# Editing a minibinder against a cyclophilin TM1367-like protein

The target is a cyclophilin TM1367-like domain-containing protein from Nitrospirota, possibly a single domain of it.

Target sequence: MTAPAKRIRIIIGGVRLEAELRKTKTADEVYAALPVTAAISTWGEEFYFPISGVRDYRETATTQVKVGDIAFWGAGKVLAIFFGRTPMSVGIDPVPADRVNIIGTIIGDATKLRQVMDVATIQLEPV

The starting binder has 64 residues: QITVTLRLIERVRRGRRTYLYYELEGSNGRTRVVEFQEPTSEINRRLNRIGLRKLVKQFRRELQ

The two are predicted to dock like this:
């Protein structure tokens, strides 16, 4: 039996979602940096925002992500949340601009984030 | 060998954000339009640069 994965809460306007973090060093550093309040940028149906104090241990370095994934882009020191198609998408799945390190996944329906694309600020906090 | 050119064709404000529309045009006449958030930070500019370079590469590959 392993310890339960850490969970975080994502708050953007009126939308509140939870995510389960992977058991990785990079994900642990993300968790330790919480709470975070940051200005959101968009890239198609992807939010990204800065986070400081996180080292990318590169447990994954992939362009294969799915709706609901949360990833760290070490080169830019940002977290990304994927909730639909990006400009590089061919089908319905998100495609990131660069290789990313997946650190967790939203529990439930991440496409609810479409409702809050005009909101300026994200909050991340430990559950 | 097909070349691809990139051109900013439109700037549109939607809500609190402004979006930039880029046209990728192949030497064979095929086009694709992509949308980016107008950069307001160095991180935005960097991601846009990376994304546009990769989209040009992807589009060229698709045309060949």
């Amino acid at each position: 039996m392993t310890a339960p994965a850490k969970r975080i809460r994502i708050i953007i306007g009126g939308v509140r979602l939870e995510a389960e973090l992977r058991k990785t060093k990079t994900a642990d550093e993300v968790y330790a940096a919480l709470p975070v309040t940051a200005a959101i940028s968009t890239w198609g149906e992807e939010f990204y925002f800065p986070i400081s104090g996180v080292r990318d241990y590169r447990e994954t370095a992939t362009t294969q992500v799915k709706v609901g994934d949360i990833a760290f882009w070490g080169a830019g020191k940002v977290l990304a949340i994927f909730f639909g198609r990006t400009p590089m998408s061919v089908g319905i799945d998100p495609v990131p601009a660069d290789r990313v390190n997946i650190i967790g996944t939203i529990i439930g329906d991440a496409t609810k984030l479409r409702q809050v694309m005009d909101v300026a600020t994200i909050q991340l906090e430990p559950v | 060998q097909i070349t691809v050119t990139l051109r900013l064709i439109e700037r549109v404000r939607r809500g609190r954000r402004t979006y930039l529309y880029y046209e990728l045009e192949g030497s064979n006449g095929r086009t694709r339009v992509v949308e980016f958030q107008e950069p307001t930070s160095e991180i935005n500019r960097r991601l846009n640069r990376i994304g546009l370079r990769k989209l040009v590469k992807q589009f060229r590959r698709e045309l060949q």

The site on the target includes an aromatic group of strand residues (W43, Y48, W73), the polar S41 and T42, and loops bearing P87, M88, A97, D98, M117 and D118. The binder meets it with a helix and two strands. All structures and binding outcomes here are computer predictions, not measurements. Each mutant is built from and compared with the incumbent, the best design so far.

## 1. R14N+L55E

R14N+L55E makes predicted binding much weaker. In the incumbent, binder R14 only grazes target D118, while L55 on the helix rests against target P87 and M88. The mutant cannot be placed reliably, so its contacts are unknown. A charge on that nonpolar patch is a plausible cause, though the edits are not separated.

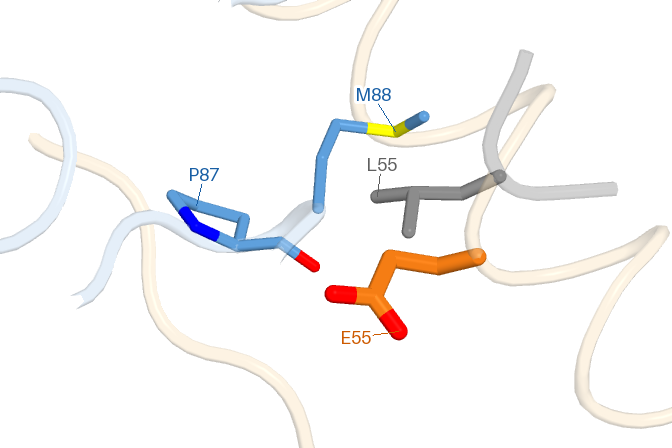
L55E beside target P87 and M88, with the old side chain gray, the new one orange and target residues blue. Dashes in these pictures mark polar contacts in a single prediction; the description keeps to bonds found in a majority of the models.

## 2. E35R+F36W+L47M

With E35R+F36W+L47M, the design is predicted to bind far more weakly. Binder E35 starts out marginal, but F36 lies against target W43, and L47 against target Y48 and W73. Reshaping both hydrophobic side chains may spoil the fit, but no dependable pose emerges to check this.

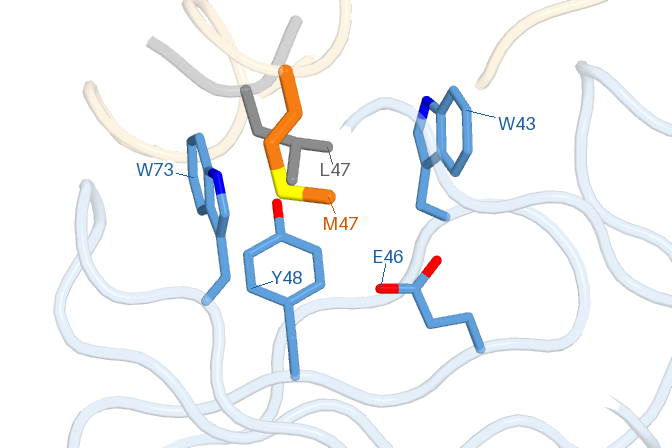
L47M among target W43, E46, Y48 and W73.

## 3. N44Q

N44Q gives stronger predicted binding. On the binder helix, asparagine hydrogen-bonds to target S41 and Y48. Glutamine keeps the S41 bond and packs against both residues, suggesting that its extra methylene fills the space better. Binder R16 and R46 lose packing with target A120 and A75, respectively. This mutant becomes the incumbent.

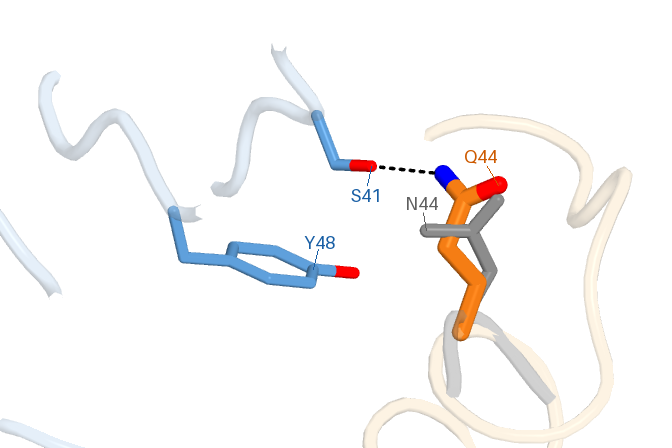
N44Q next to target S41 and Y48.

## 4. E35I+N48I+I50L

For E35I+N48I+I50L, predicted binding is much weaker. Binder positions 35 and 48 only skim the target before and after, so their added hydrophobicity buys little. Helix position 50 keeps target W73 but trades A97 for the charged D98, and binder R46 loses its packing against W73. The altered branching may disturb this corner.

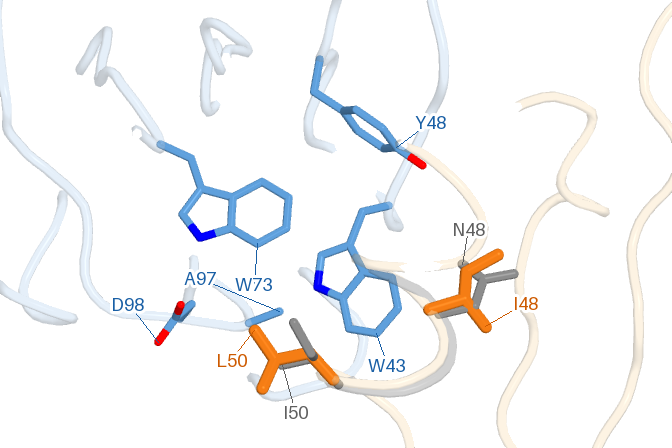
I50L and N48I with target W43, Y48, W73, A97 and D98.

## 5. R17V+E35S

R17V+E35S is predicted to bind much more weakly. From its strand, binder R17 hydrogen-bonds to the backbone of target I40, M117 and V119 and leans on T42. Valine, short and without a side-chain donor, makes no lasting contact. Position 35 remains peripheral, so losing arginine is the likelier cause.

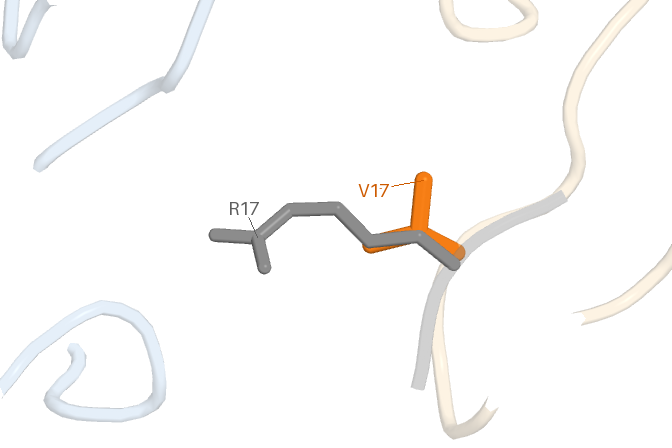
R17V, with the old binder laid onto the new pose and no target residue near enough to draw.

## 6. Q58R

Predicted binding is weaker with Q58R. Like glutamine, arginine at this helix position hydrogen-bonds to the backbone of target M88, and it adds packing against that residue. These contacts do not explain the decline.

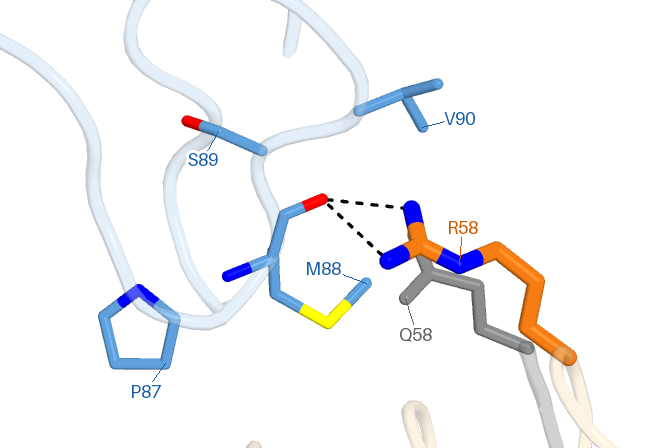
Q58R near target P87, M88, S89 and V90.

## 7. L47I+L55T

L47I+L55T weakens predicted binding sharply. Binder I47 still meets target Y48 and W73, but the shorter, more polar T55 hardly reaches target P87 and M88, which leucine covers. Binder R46 also slips off W73. Lost nonpolar packing may be responsible, and both new residues are β-branched, which helices tend to disfavor.

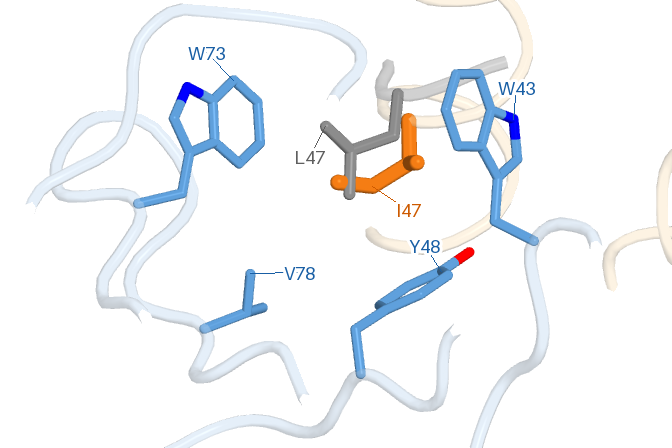
L47I among target W43, Y48, W73 and V78.

## 8. G51E

The G51E mutant is predicted to bind far more weakly. The binder's glycine sits on the helix, just brushing target W43 and A97. Glutamate meets target P87 instead, the pose shifts, and binder R17 loses its hold on target I40, T42 and M117. A long, charged side chain apparently does not fit here.

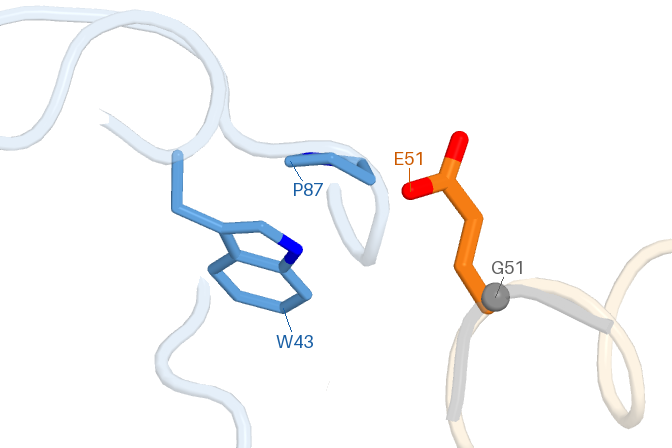
G51E near target W43 and P87, with the old binder laid onto the new pose.

## 9. R16N+I50M

R16N+I50M leaves predicted binding weaker. In a binder loop, R16 lightly touches target D118 and A120, and asparagine retains only the faint D118 contact. Binder M50 keeps isoleucine's partners, target W73 and A97, and extends to D98. Lost charge near D118 or methionine's flexibility could contribute, but the contacts do not settle it.

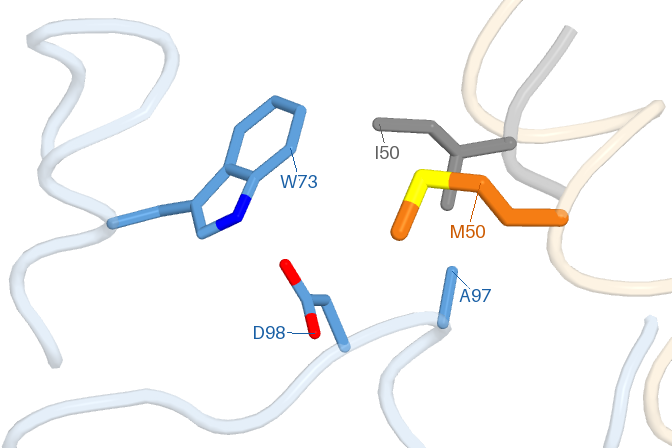
I50M against target W73, A97 and D98.

## 10. V34A+Q44H

With V34A+Q44H, predicted binding is far weaker. Binder strand position 34 stays at the fringe of target P87. H44 hydrogen-bonds to target S41 and Y48 but lacks glutamine's packing against Y48, while binder I43, R46 and I50 each lose packing. The rigid ring may unseat the helix, or alanine may loosen the binder's fold.

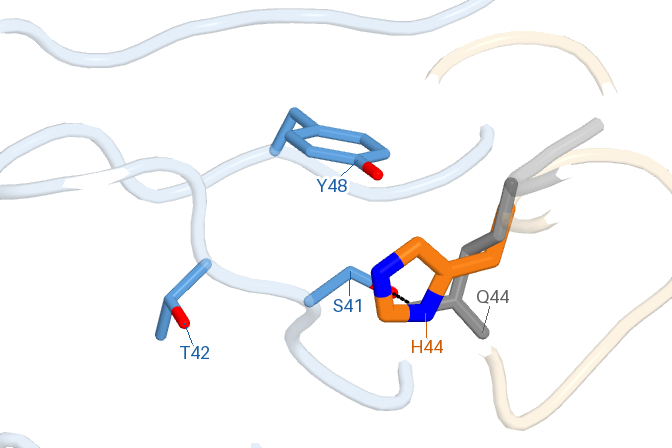
Q44H beside target S41, T42 and Y48.

## 11. R17Y+I43H+Q58I

R17Y+I43H+Q58I is predicted to bind much more weakly. The edits replace binder R17, bonded to the target backbone around M117; I43, resting on target G76; and Q58, bonded to the backbone of target M88. Tyrosine cannot match arginine's array of donors, and isoleucine's side chain has none. With no trustworthy pose, the blame cannot be divided.

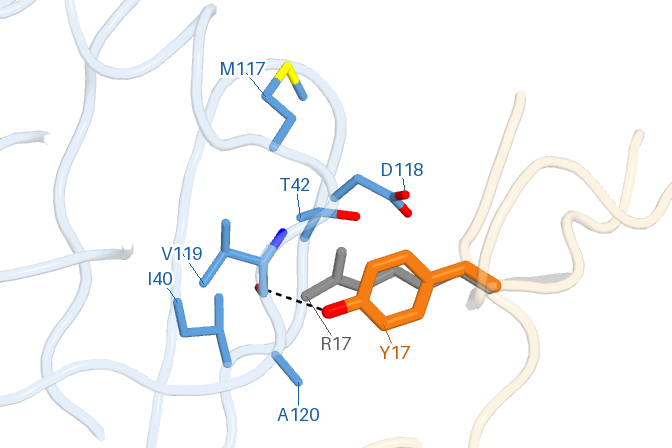
R17Y near target I40, T42 and M117 through A120.

## 12. T18I+S41D+Q58R

For T18I+S41D+Q58R, predicted binding is stronger. Binder position 18 stays off the target, and R58 keeps the bond to target M88's backbone. In the loop before the helix, the binder's S41 has no stable contact, whereas D41 hydrogen-bonds to the hydroxyl-bearing target S41 and Y48, good partners for a carboxylate.

The pose shifts, and binder R17 exchanges backbone bonds with target I40 and V119 for a hydrogen bond to T42 and a salt bridge with D118. Since Q58R alone is unfavorable, D41 is a plausible source of the gain, but it is not isolated. All three edits carry forward.

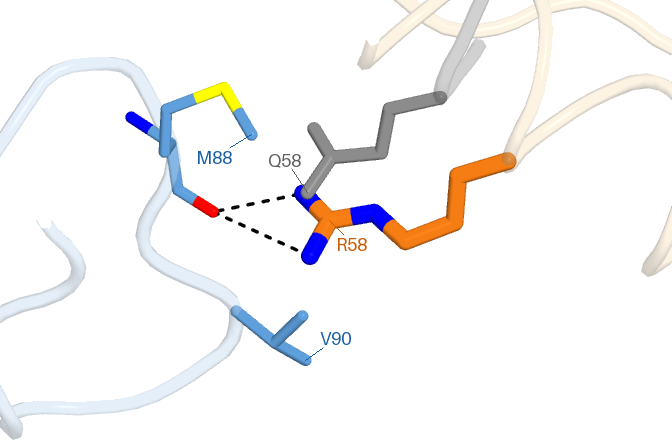
Q58R next to target M88 and V90.

## 13. E35R+Q44L

E35R+Q44L yields weaker predicted binding. Binder position 35 is again marginal. Q44 by now bonds to target T42's backbone and both bonds to and packs against Y48, whereas leucine leans on target W43 instead. Binder D41 also loses its hydrogen bonds, suggesting that the amide at 44 supports the neighboring polar network.

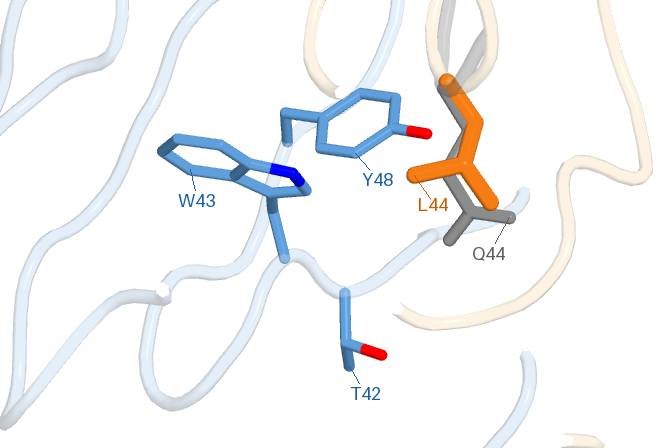
Q44L with target T42, W43 and Y48.

## 14. E25L

E25L leaves predicted binding about the same. Neither residue at this binder strand position makes steady contact with the target, which probably explains the indifference. The incumbent stays.

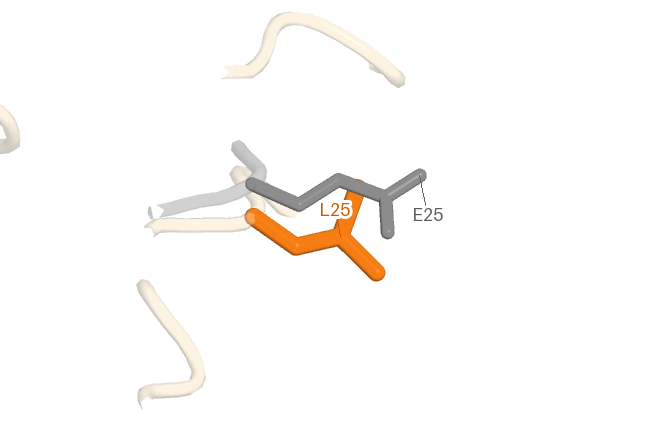
E25L, with no target residue close enough to draw.

## 15. G51A+L52K

The G51A+L52K mutant is predicted to bind more tightly. Where binder G51 only grazes target M88 and A97, alanine's methyl packs against target W43 and M88. Binder position 52 makes no steady contact either way, and F36 and I43 lose some packing. Alanine probably fills a small gap and favors the helix, though lysine may contribute indirectly. Both edits enter the incumbent.

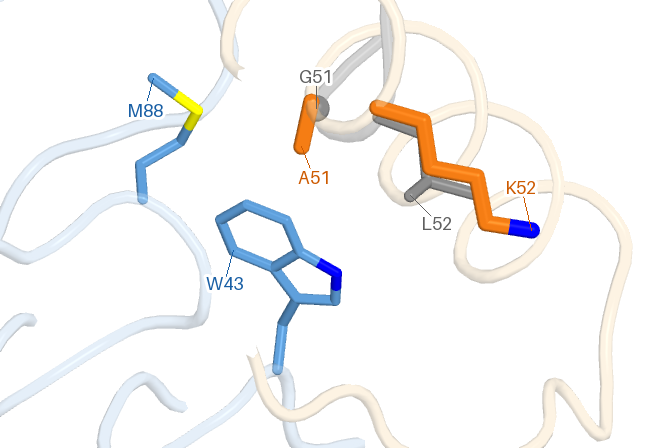
G51A and L52K, with target W43 and M88.

## 16. A51L

A51L makes predicted binding far weaker. Leucine keeps target W43 and M88 and adds P87, but binder F36 loses P87, and binder Q37 and N48 lose hydrogen bonds to target T42 and W43, respectively. As with glutamate, the larger side chain seems to crowd a space suited to a methyl group.

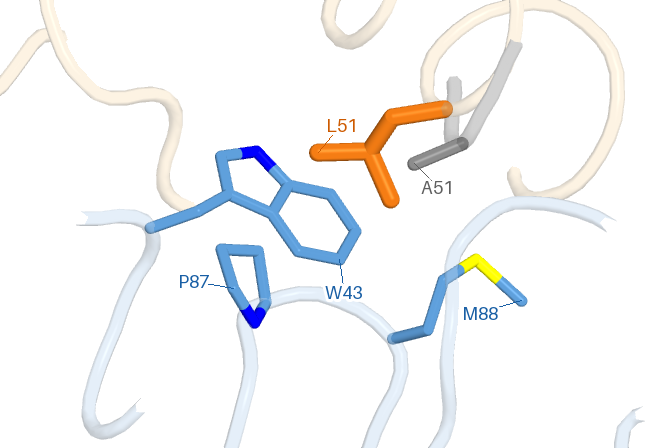
A51L against target W43, P87 and M88.

## 17. D41P

With D41P, the design is predicted to bind much more weakly. Proline cannot form aspartate's hydrogen bonds to target S41 and Y48 and scarcely meets either, while binder Q37 loses a bond to target G44's backbone. This supports a role for the carboxylate, although proline may also distort the loop.

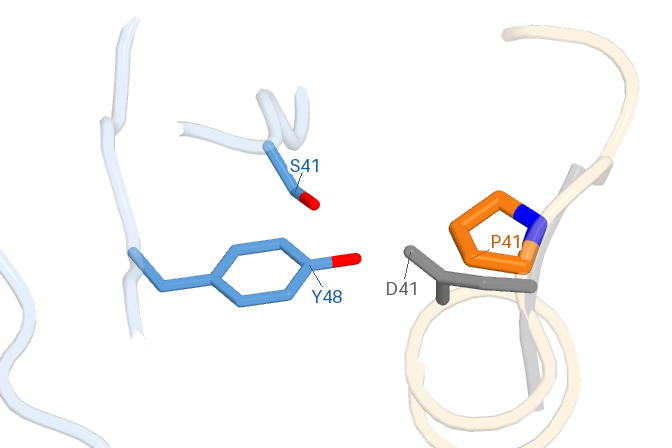
D41P beside target S41 and Y48.

## The final design

Mutant 15 is the overall best, carrying T18I+S41D+N44Q+G51A+L52K+Q58R. It is predicted to bind much more tightly than the start, with a confidently modelled interface.

Final sequence: QITVTLRLIERVRRGRRIYLYYELEGSNGRTRVVEFQEPTDEIQRRLNRIAKRKLVKRFRRELQ

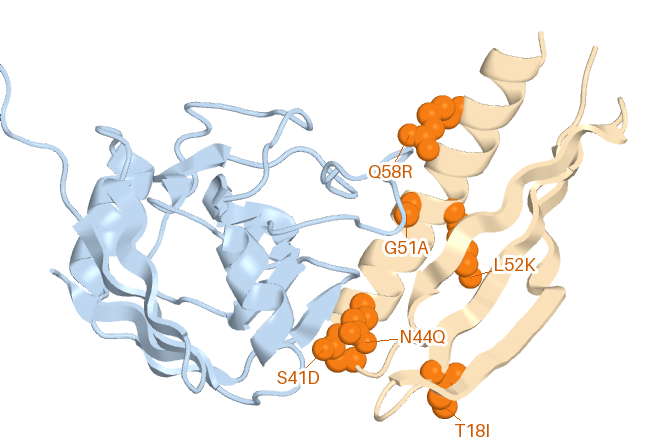
The final complex, with the target pale blue, the binder pale orange and side chains that differ from the start as orange spheres.

## What this target wants

The predictions favor a helix with a closely fitted nonpolar face. Binder L47 lies against target W43, Y48, W73 and A97, with I43 and I50 alongside, while A51 and L55 cover target M88. Position 51 needs to stay small.

Around this face, the predictions favor polar partners: binder D41 for target S41 and Y48, Q44 for T42's backbone and Y48's ring, and R17 for T42, M117 and D118. Binder Q37, R46, N48, K54 and R58 add hydrogen bonds, although arginine at 58 shows no benefit by itself.

The clearest things to avoid are glutamate or leucine at 51 and proline at 41. Combined edits also argue against replacing R17, putting polar residues at 55, or using histidine or leucine at 44. Extra contacts alone do not ensure stronger predicted binding, especially when they come at the cost of neighboring ones.